A valine on an exposed strand sits at the heart of this site, where both a helix and a loop of the binder rest against it. The target is a cystatin domain-containing protein, and the binder is a helical miniprotein of 78 residues. All structures here are computer models, and the effects on binding are predicted from them, not measured.

Target sequence: MMAGGLSTPKPATPEVQAIAEQVKAQLEAKVNQSCPIYEAVSYCLQVVAGTNYFIKVHVGPGEKDFAHLRVFEALPVYGGQVELAGFQLGKTRDEPIAYF

Starting binder: MSEASRLFVRQVRRVERRLGVPLSLASFLRELAEAGFSEIDIRYLRIIWELVEEGDPVGGPAPGPIRALMERLLRALQ

Here is the predicted structure of the unmutated complex.
């Protein structure tokens, strides 16, 4: 277990939105729902043999319609894939991103 | 400062010595692009530079990949 290792939170950028978009279909499949609202809000980083992005994504109109996604971007030597490695639903806008 | 952060800083200093000039983030990224690094490798190293600059952790098993990428850049500059 890697306790404490996330960067401070940062506001989403177009680059982070693009990372989130690459796993949108994976999230939709896992929750068996489409996500017509899908807007990255903020993120934390963890550097490993690639990058773990912990992204807060706005996924609906309600107060608890934020998700935290763990998205792993592998270095090219390890395949160069972007995968949804975990997620948590039912988050609020101001709820801090924590390691999971 | 983590082992990975210390390694990264040391390797940047080696690149500066090879080039004969200090590096900024912009010039570092330019050297990587000119040496033919992929967009993903460049993003990875940019993230590390920015985390080190901000004092954020550079954790996990990053020393191995950092060493490999920076040694590759050093070899390209020989």

That valine is the target's V47. Binder helix 3 covers it and reaches out to the target's charged K10, E15 and E73. The following binder loop runs along the target's N-terminal segment, and helix 4 meets target V48, A49 and L75. Each round edits the template, meaning the best design so far.

## Round 1: I48V and P61Q

With I48V and P61Q, the binder is predicted to bind more tightly. In helix 3, I48 packs against target V47, which the smaller valine only grazes. In helix 4, glutamine keeps the proline's contact with target V48. The contacts do not explain the gain, though removing a proline may relax the backbone. Both edits enter the template.

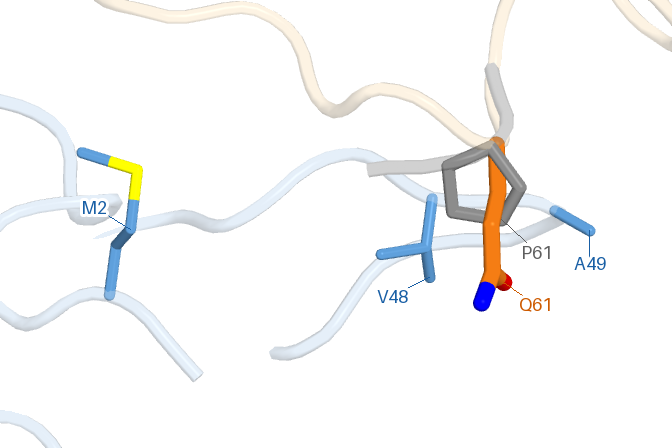
P61Q, with the old side chain in gray, the new one in orange, and target M2, V48 and A49 in blue. Each close-up shows one of several predicted models, with close polar atoms joined by dashes; the text goes by what most predictions agree on, which may be fewer bonds.

## Round 2: D41M and V48T

D41M and V48T, both in helix 3, are predicted to weaken binding greatly. Methionine lies against target P76 as aspartate does, and threonine, like valine, only brushes target V47. Packing even increases elsewhere, so the cost may come from the lost charge or from threonine's poor fit in a helix. The template stands.

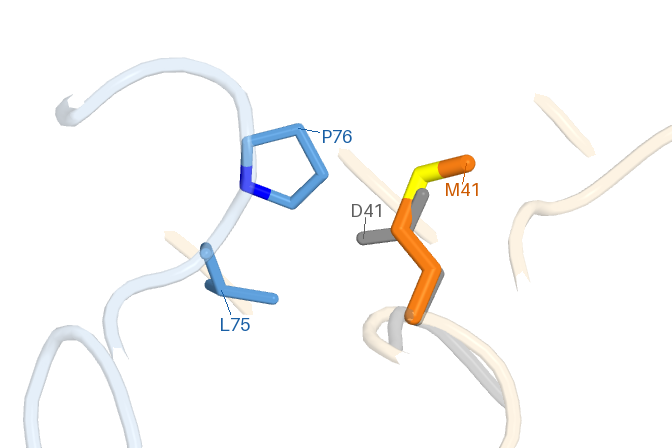
D41M beside target L75 and P76.

## Round 3: E54D and Q61I

The design carrying E54D and Q61I is predicted to bind much more weakly. E54, at the end of helix 3, forms a salt bridge with target K10, which the shorter aspartate hardly reaches in this model. Isoleucine still meets target V48. The lost bridge may contribute, but the edits are not separated, and neither is kept.

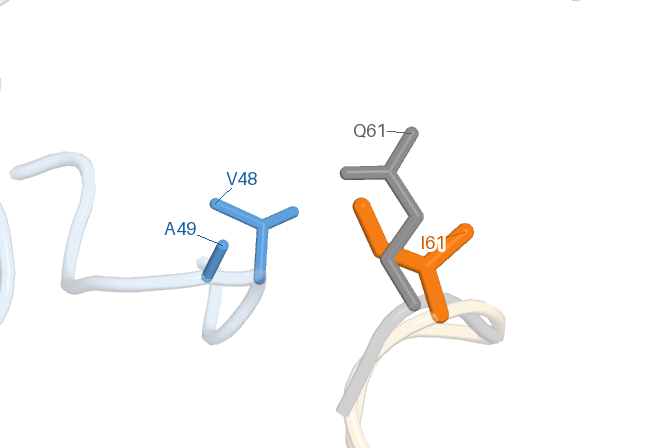
Q61I beside target V48 and A49.

## Round 4: R43Y and E54Q

Together, R43Y and E54Q are predicted to weaken binding sharply. In the template, binder R43 pairs with target E15 and E73, and binder E54 with target K10. Neutral side chains cannot form these salt bridges, a plausible cause of the loss. The variant cannot be placed reliably on the target and is dropped.

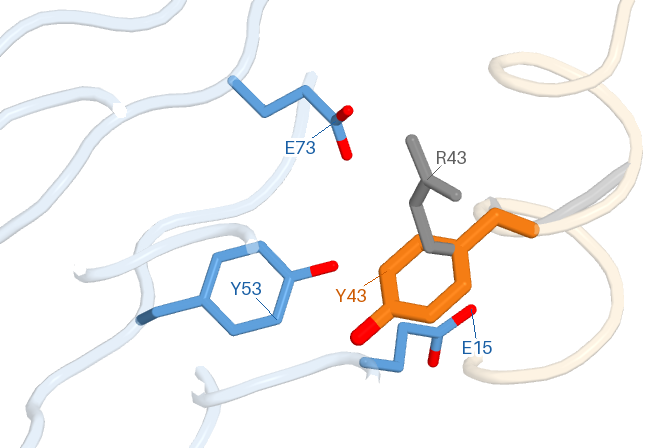
R43Y laid onto the template's pose, near target E15, Y53 and E73.

## Round 5: D41V and Q61M

D41V with Q61M is predicted to bind far more weakly. Valine keeps the contact with target P76, while position 61 shifts from target V48 to V47. Some packing appears elsewhere, but binder I40 and P65 leave target L75, and binder L51 leaves V47. The extra hydrophobic surface seems to rearrange the interface unfavorably, and the template is unchanged.

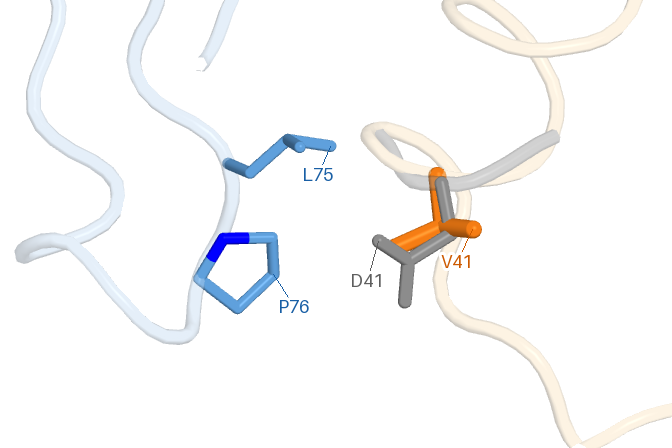
D41V beside target L75 and P76.

## Round 6: G59E and Q61E

G59E and Q61E are predicted to weaken binding. Loop position 59 retains its backbone hydrogen bond to target V47 and now also packs against target G4, Q46, V47 and V48. E61, however, largely loses its hold on target V48. Placing carboxylates by this nonpolar patch may cost more than the new packing returns. Both edits are discarded.

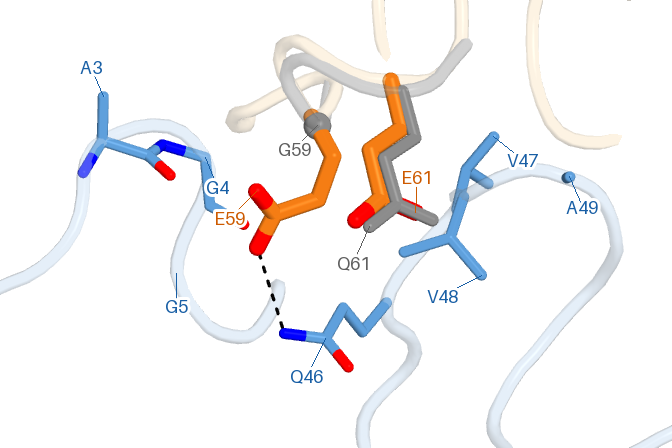
G59E and Q61E among target G4, Q46, V47, V48 and A49.

## Round 7: D56N and A62M

With D56N and A62M, the binder is predicted to bind more weakly. In the loop, asparagine preserves the hydrogen bonds to target T8 but gives up the charge and the packing on that residue. In helix 4, methionine loses alanine's light touch on target V47 and V48. Either change could be responsible, and neither is kept.

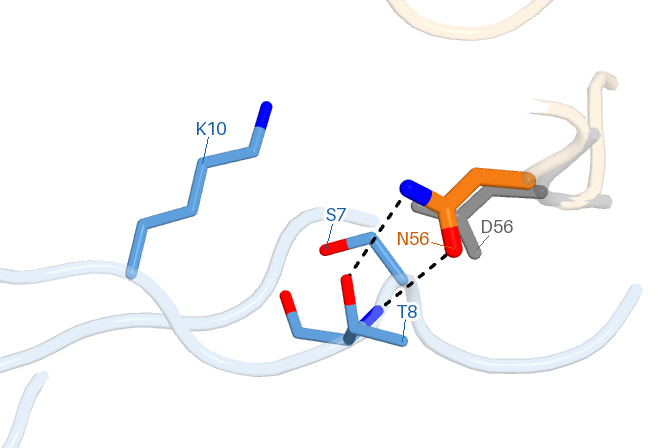
D56N beside target S7, T8 and K10.

## Round 8: I40Q

I40Q is predicted to leave binding about the same. Near the start of helix 3, isoleucine rests on target E73, L75 and P76. Glutamine keeps P76 and hydrogen-bonds to the backbone of target G80, apparently an even trade of packing for a polar contact. The template retains I40.

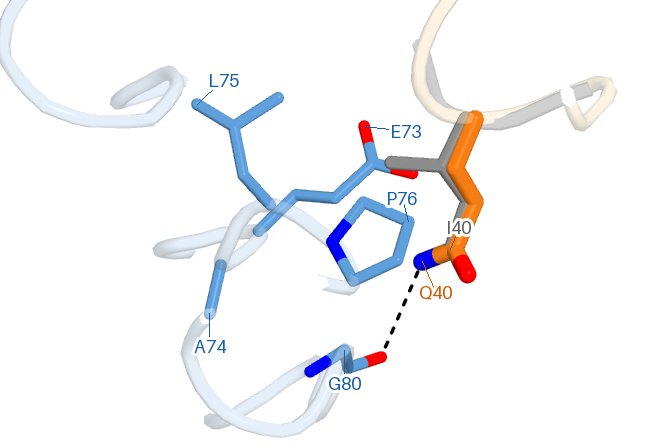
I40Q among target E73, L75, P76 and G80.

## Round 9: R46G and E54D

R46G and E54D are predicted to weaken binding. Glycine removes the salt bridge from binder R46 to target E15 and may also loosen helix 3. Here D54 does reach target K10, so aspartate can make that bridge. Suspicion therefore leans toward R46G, although it is not tested alone. The template stands.

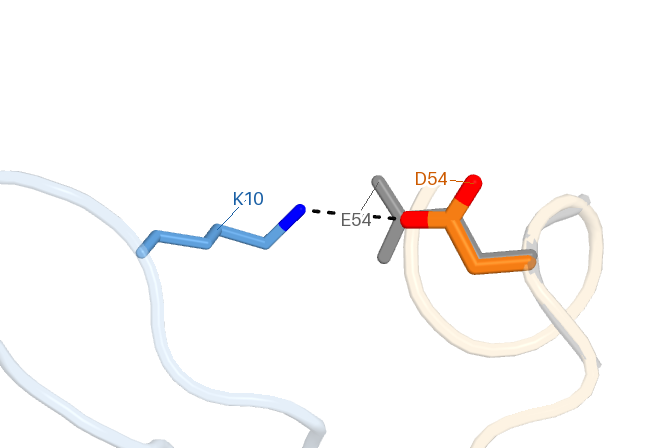
E54D beside target K10.

## Round 10: R46M and E54D

The pair R46M and E54D is predicted to weaken binding severely. No dependable model of the complex emerges, so the new contacts are unknown. Methionine suits a helix but cannot replace arginine's charge opposite target E15, and a shorter acid opposite target K10 may add to the cost. Neither edit is carried forward.

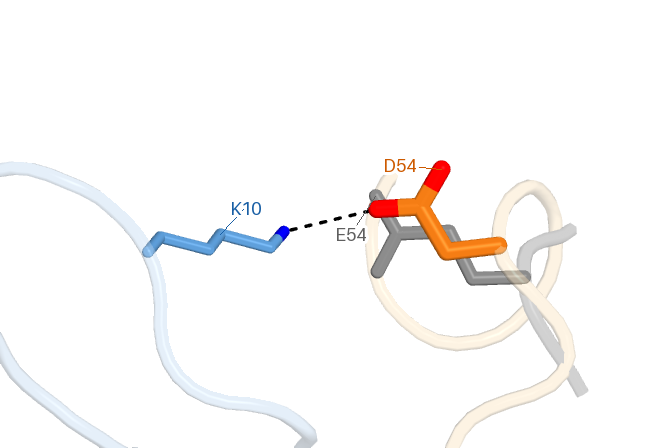
E54D, from the variant with R46M, shown with target K10.

## Round 11: W49F and D56E

The design with W49F and D56E is predicted to bind more tightly. Neither aromatic residue at position 49 of helix 3 has a lasting target contact. E56, like aspartate, lies against target S7 and T8 and hydrogen-bonds to the backbone and side chain of T8. These contacts leave the gain unexplained; better internal packing or an easier reach are possibilities. Both edits join the template.

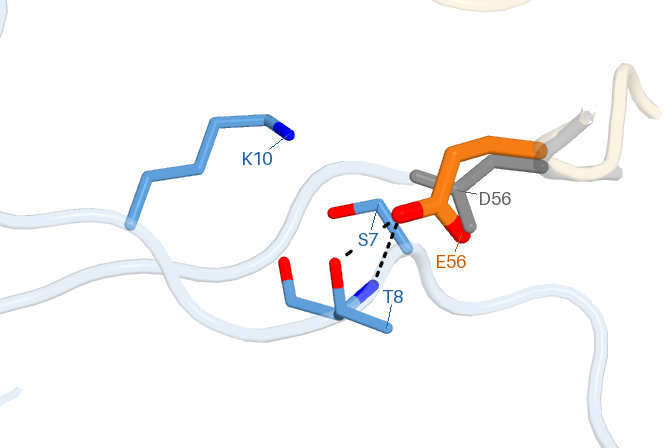
D56E beside target S7, T8 and K10.

## Round 12: R14E

R14E is predicted to weaken binding greatly. Position 14 lies in helix 1, and neither side chain engages the target. Binder I40 loses its contact with target G80, which hardly accounts for so large an effect. Reversing the charge may disturb the binder's fold or its overall electrostatics. R14 stays.

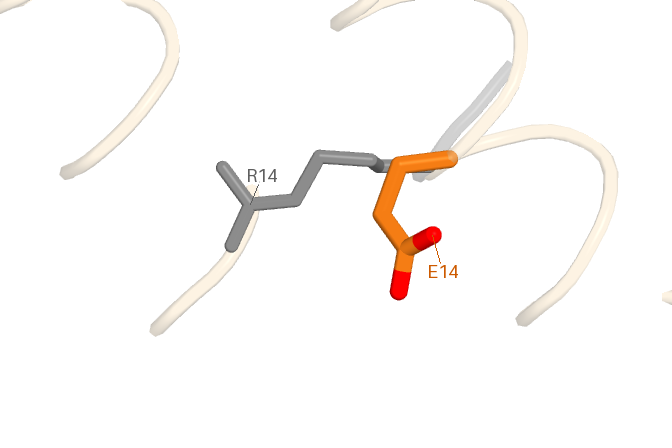
R14E, with no target residue near enough to draw.

## Round 13: I40Q and G60D

I40Q and G60D together make little difference to predicted binding. Glutamine again keeps target P76, giving up packing on target E73 and G80 for a hydrogen bond to the G80 backbone. Position 60, at the start of helix 4, holds no steady contact before or after. The template is unchanged.

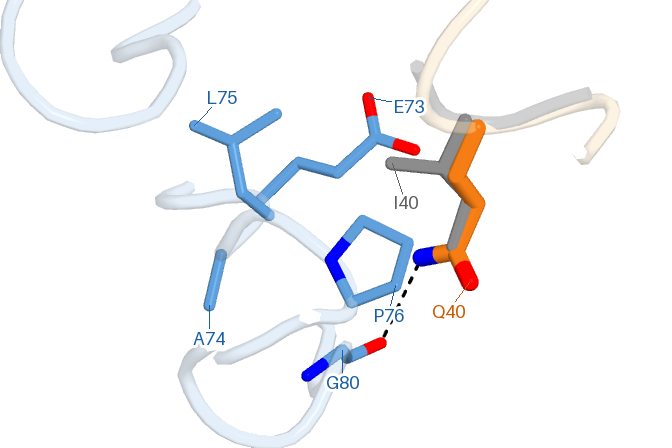
I40Q, from the variant with G60D, near target E73, P76 and G80.

## Round 14: I40Q and G64P

With I40Q and G64P, the binder is predicted to bind more weakly. Q40 makes the same contacts as in the rounds where it is tolerated, which points to G64P. Position 64 does not engage the target in either form, but a proline between binder P63 and P65 probably strains helix 4. Both edits are dropped.

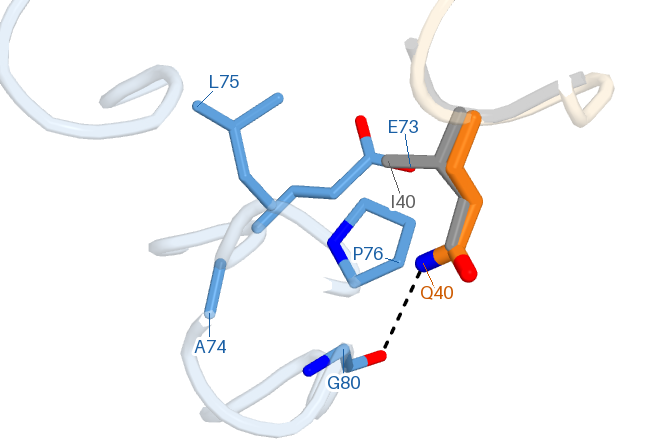
I40Q, from the variant with G64P, near target E73, P76 and G80.

## Round 15: R43N

R43N is predicted to weaken binding drastically. Arginine lies against target E15 and forms salt bridges with both E15 and E73, whereas the variant finds no reliable placement. This single edit isolates position 43, where a short, neutral amide presumably lacks the reach and charge that these acids need. R43 stays.

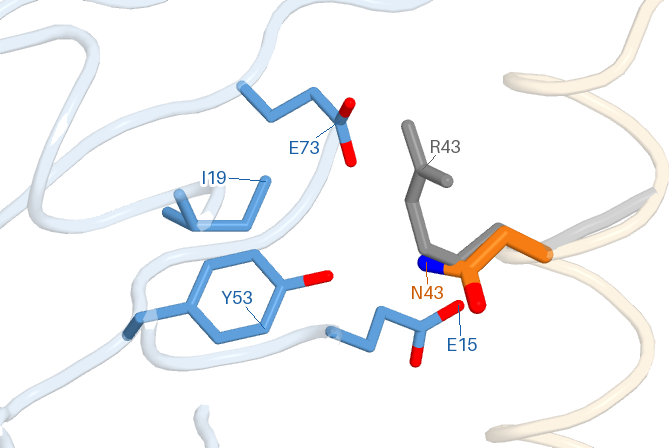
R43N laid onto the template's pose, near target E15, I19, Y53 and E73.

## Round 16: R43Y and I47H

The variant with R43Y and I47H is predicted to bind far more weakly. Tyrosine removes the charge facing target E15 and E73, and histidine puts a polar ring where binder I47 meets target L45. The complex is too uncertain to read contacts from. Losing R43 may be enough by itself, so little is learned about histidine. The template stands.

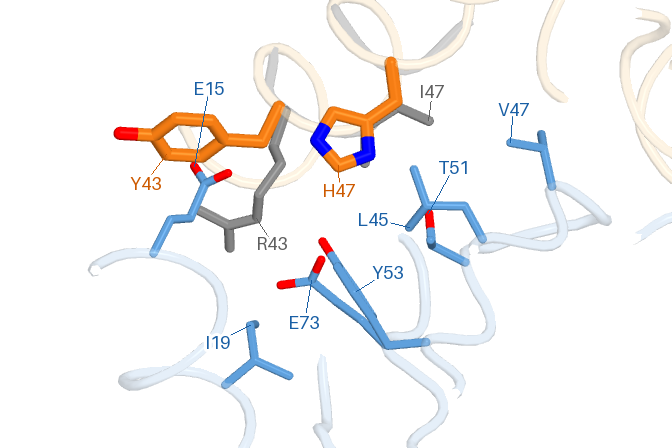
R43Y and I47H laid onto the template's pose, near target E15, L45, Y53 and E73.

## Round 17: I47Y and L51W

I47Y and L51W are predicted to weaken binding by a wide margin. In the template, these helix 3 residues rest on target L45 and V47, respectively. Large aromatic rings may keep the helix from settling onto the strand, though no trustworthy arrangement is available to confirm this. Neither edit is kept.

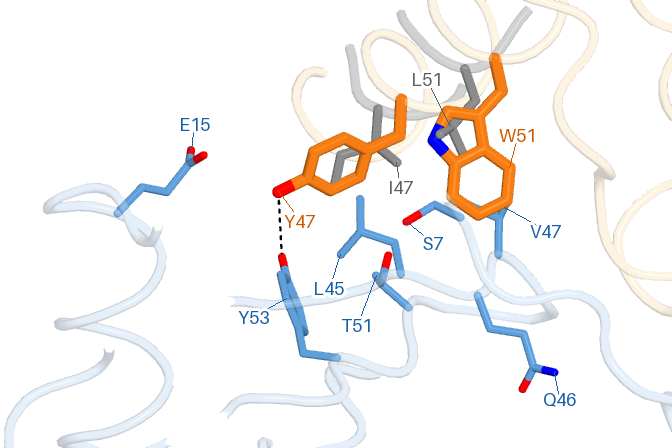
I47Y and L51W with target L45, V47 and Y53.

## Round 18: P63E

P63E is predicted to strengthen binding. Neither residue at this helix 4 position holds a target contact, but neighboring A62 now packs against target V48, while binder I47 leaves target L45. The effect seems indirect: replacing proline may let the helix sit more comfortably against the target loop. The edit is kept.

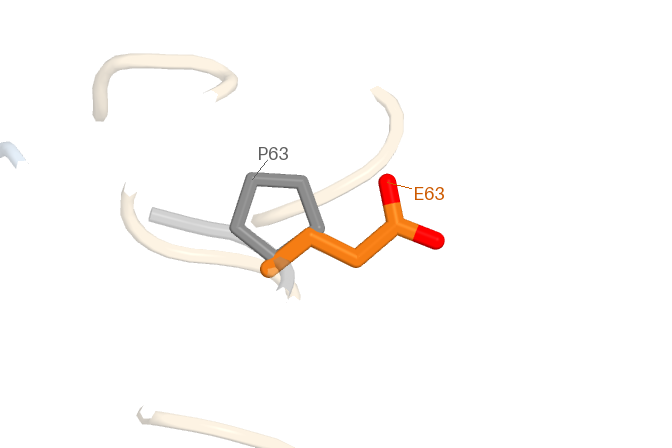
P63E, with no target residue near enough to draw.

## What this target wants from a binder

The best design combines I48V, W49F, D56E, P61Q and P63E. It has a confidently modelled interface and is predicted to bind much more tightly than the starting binder.

Final binder: MSEASRLFVRQVRRVERRLGVPLSLASFLRELAEAGFSEIDIRYLRIVFELVEEGEPVGGQAEGPIRALMERLLRALQ

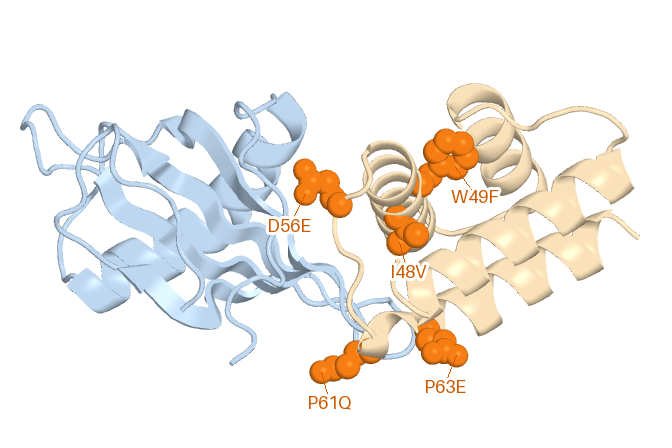
The final complex, with the target in pale blue, the binder in pale orange, and side chains that differ from the start as orange spheres.

The predictions favor a hydrophobic center flanked by matched charges. Binder Y44, L51 and V58 cover target V47, and backbone groups of target V47 and V48 hydrogen-bond to binder G59 and Y44, respectively. The clearest preference is for a long, positive side chain at binder position 43, facing target E15 and E73. Paired edits also support arginine at 46 for target E15 and glutamate at 54 for target K10.

Toward the edges, the favored binder has glutamate at 56 against target T8, glutamine at 61 and alanine at 62 against target V48, and proline at 65 against target A49 and L75. Position 40 accepts isoleucine or glutamine beside target P76, and helix 4 fares better without proline at 63.

The predictions argue against removing the salt bridges or reversing the charge of binder R14, even though it lies outside the interface. With less certainty, because the edits come in pairs, they also disfavor bulky aromatics at 47 and 51, hydrophobic replacements at 41 and 61, acids at 59 and 61, and proline at 64.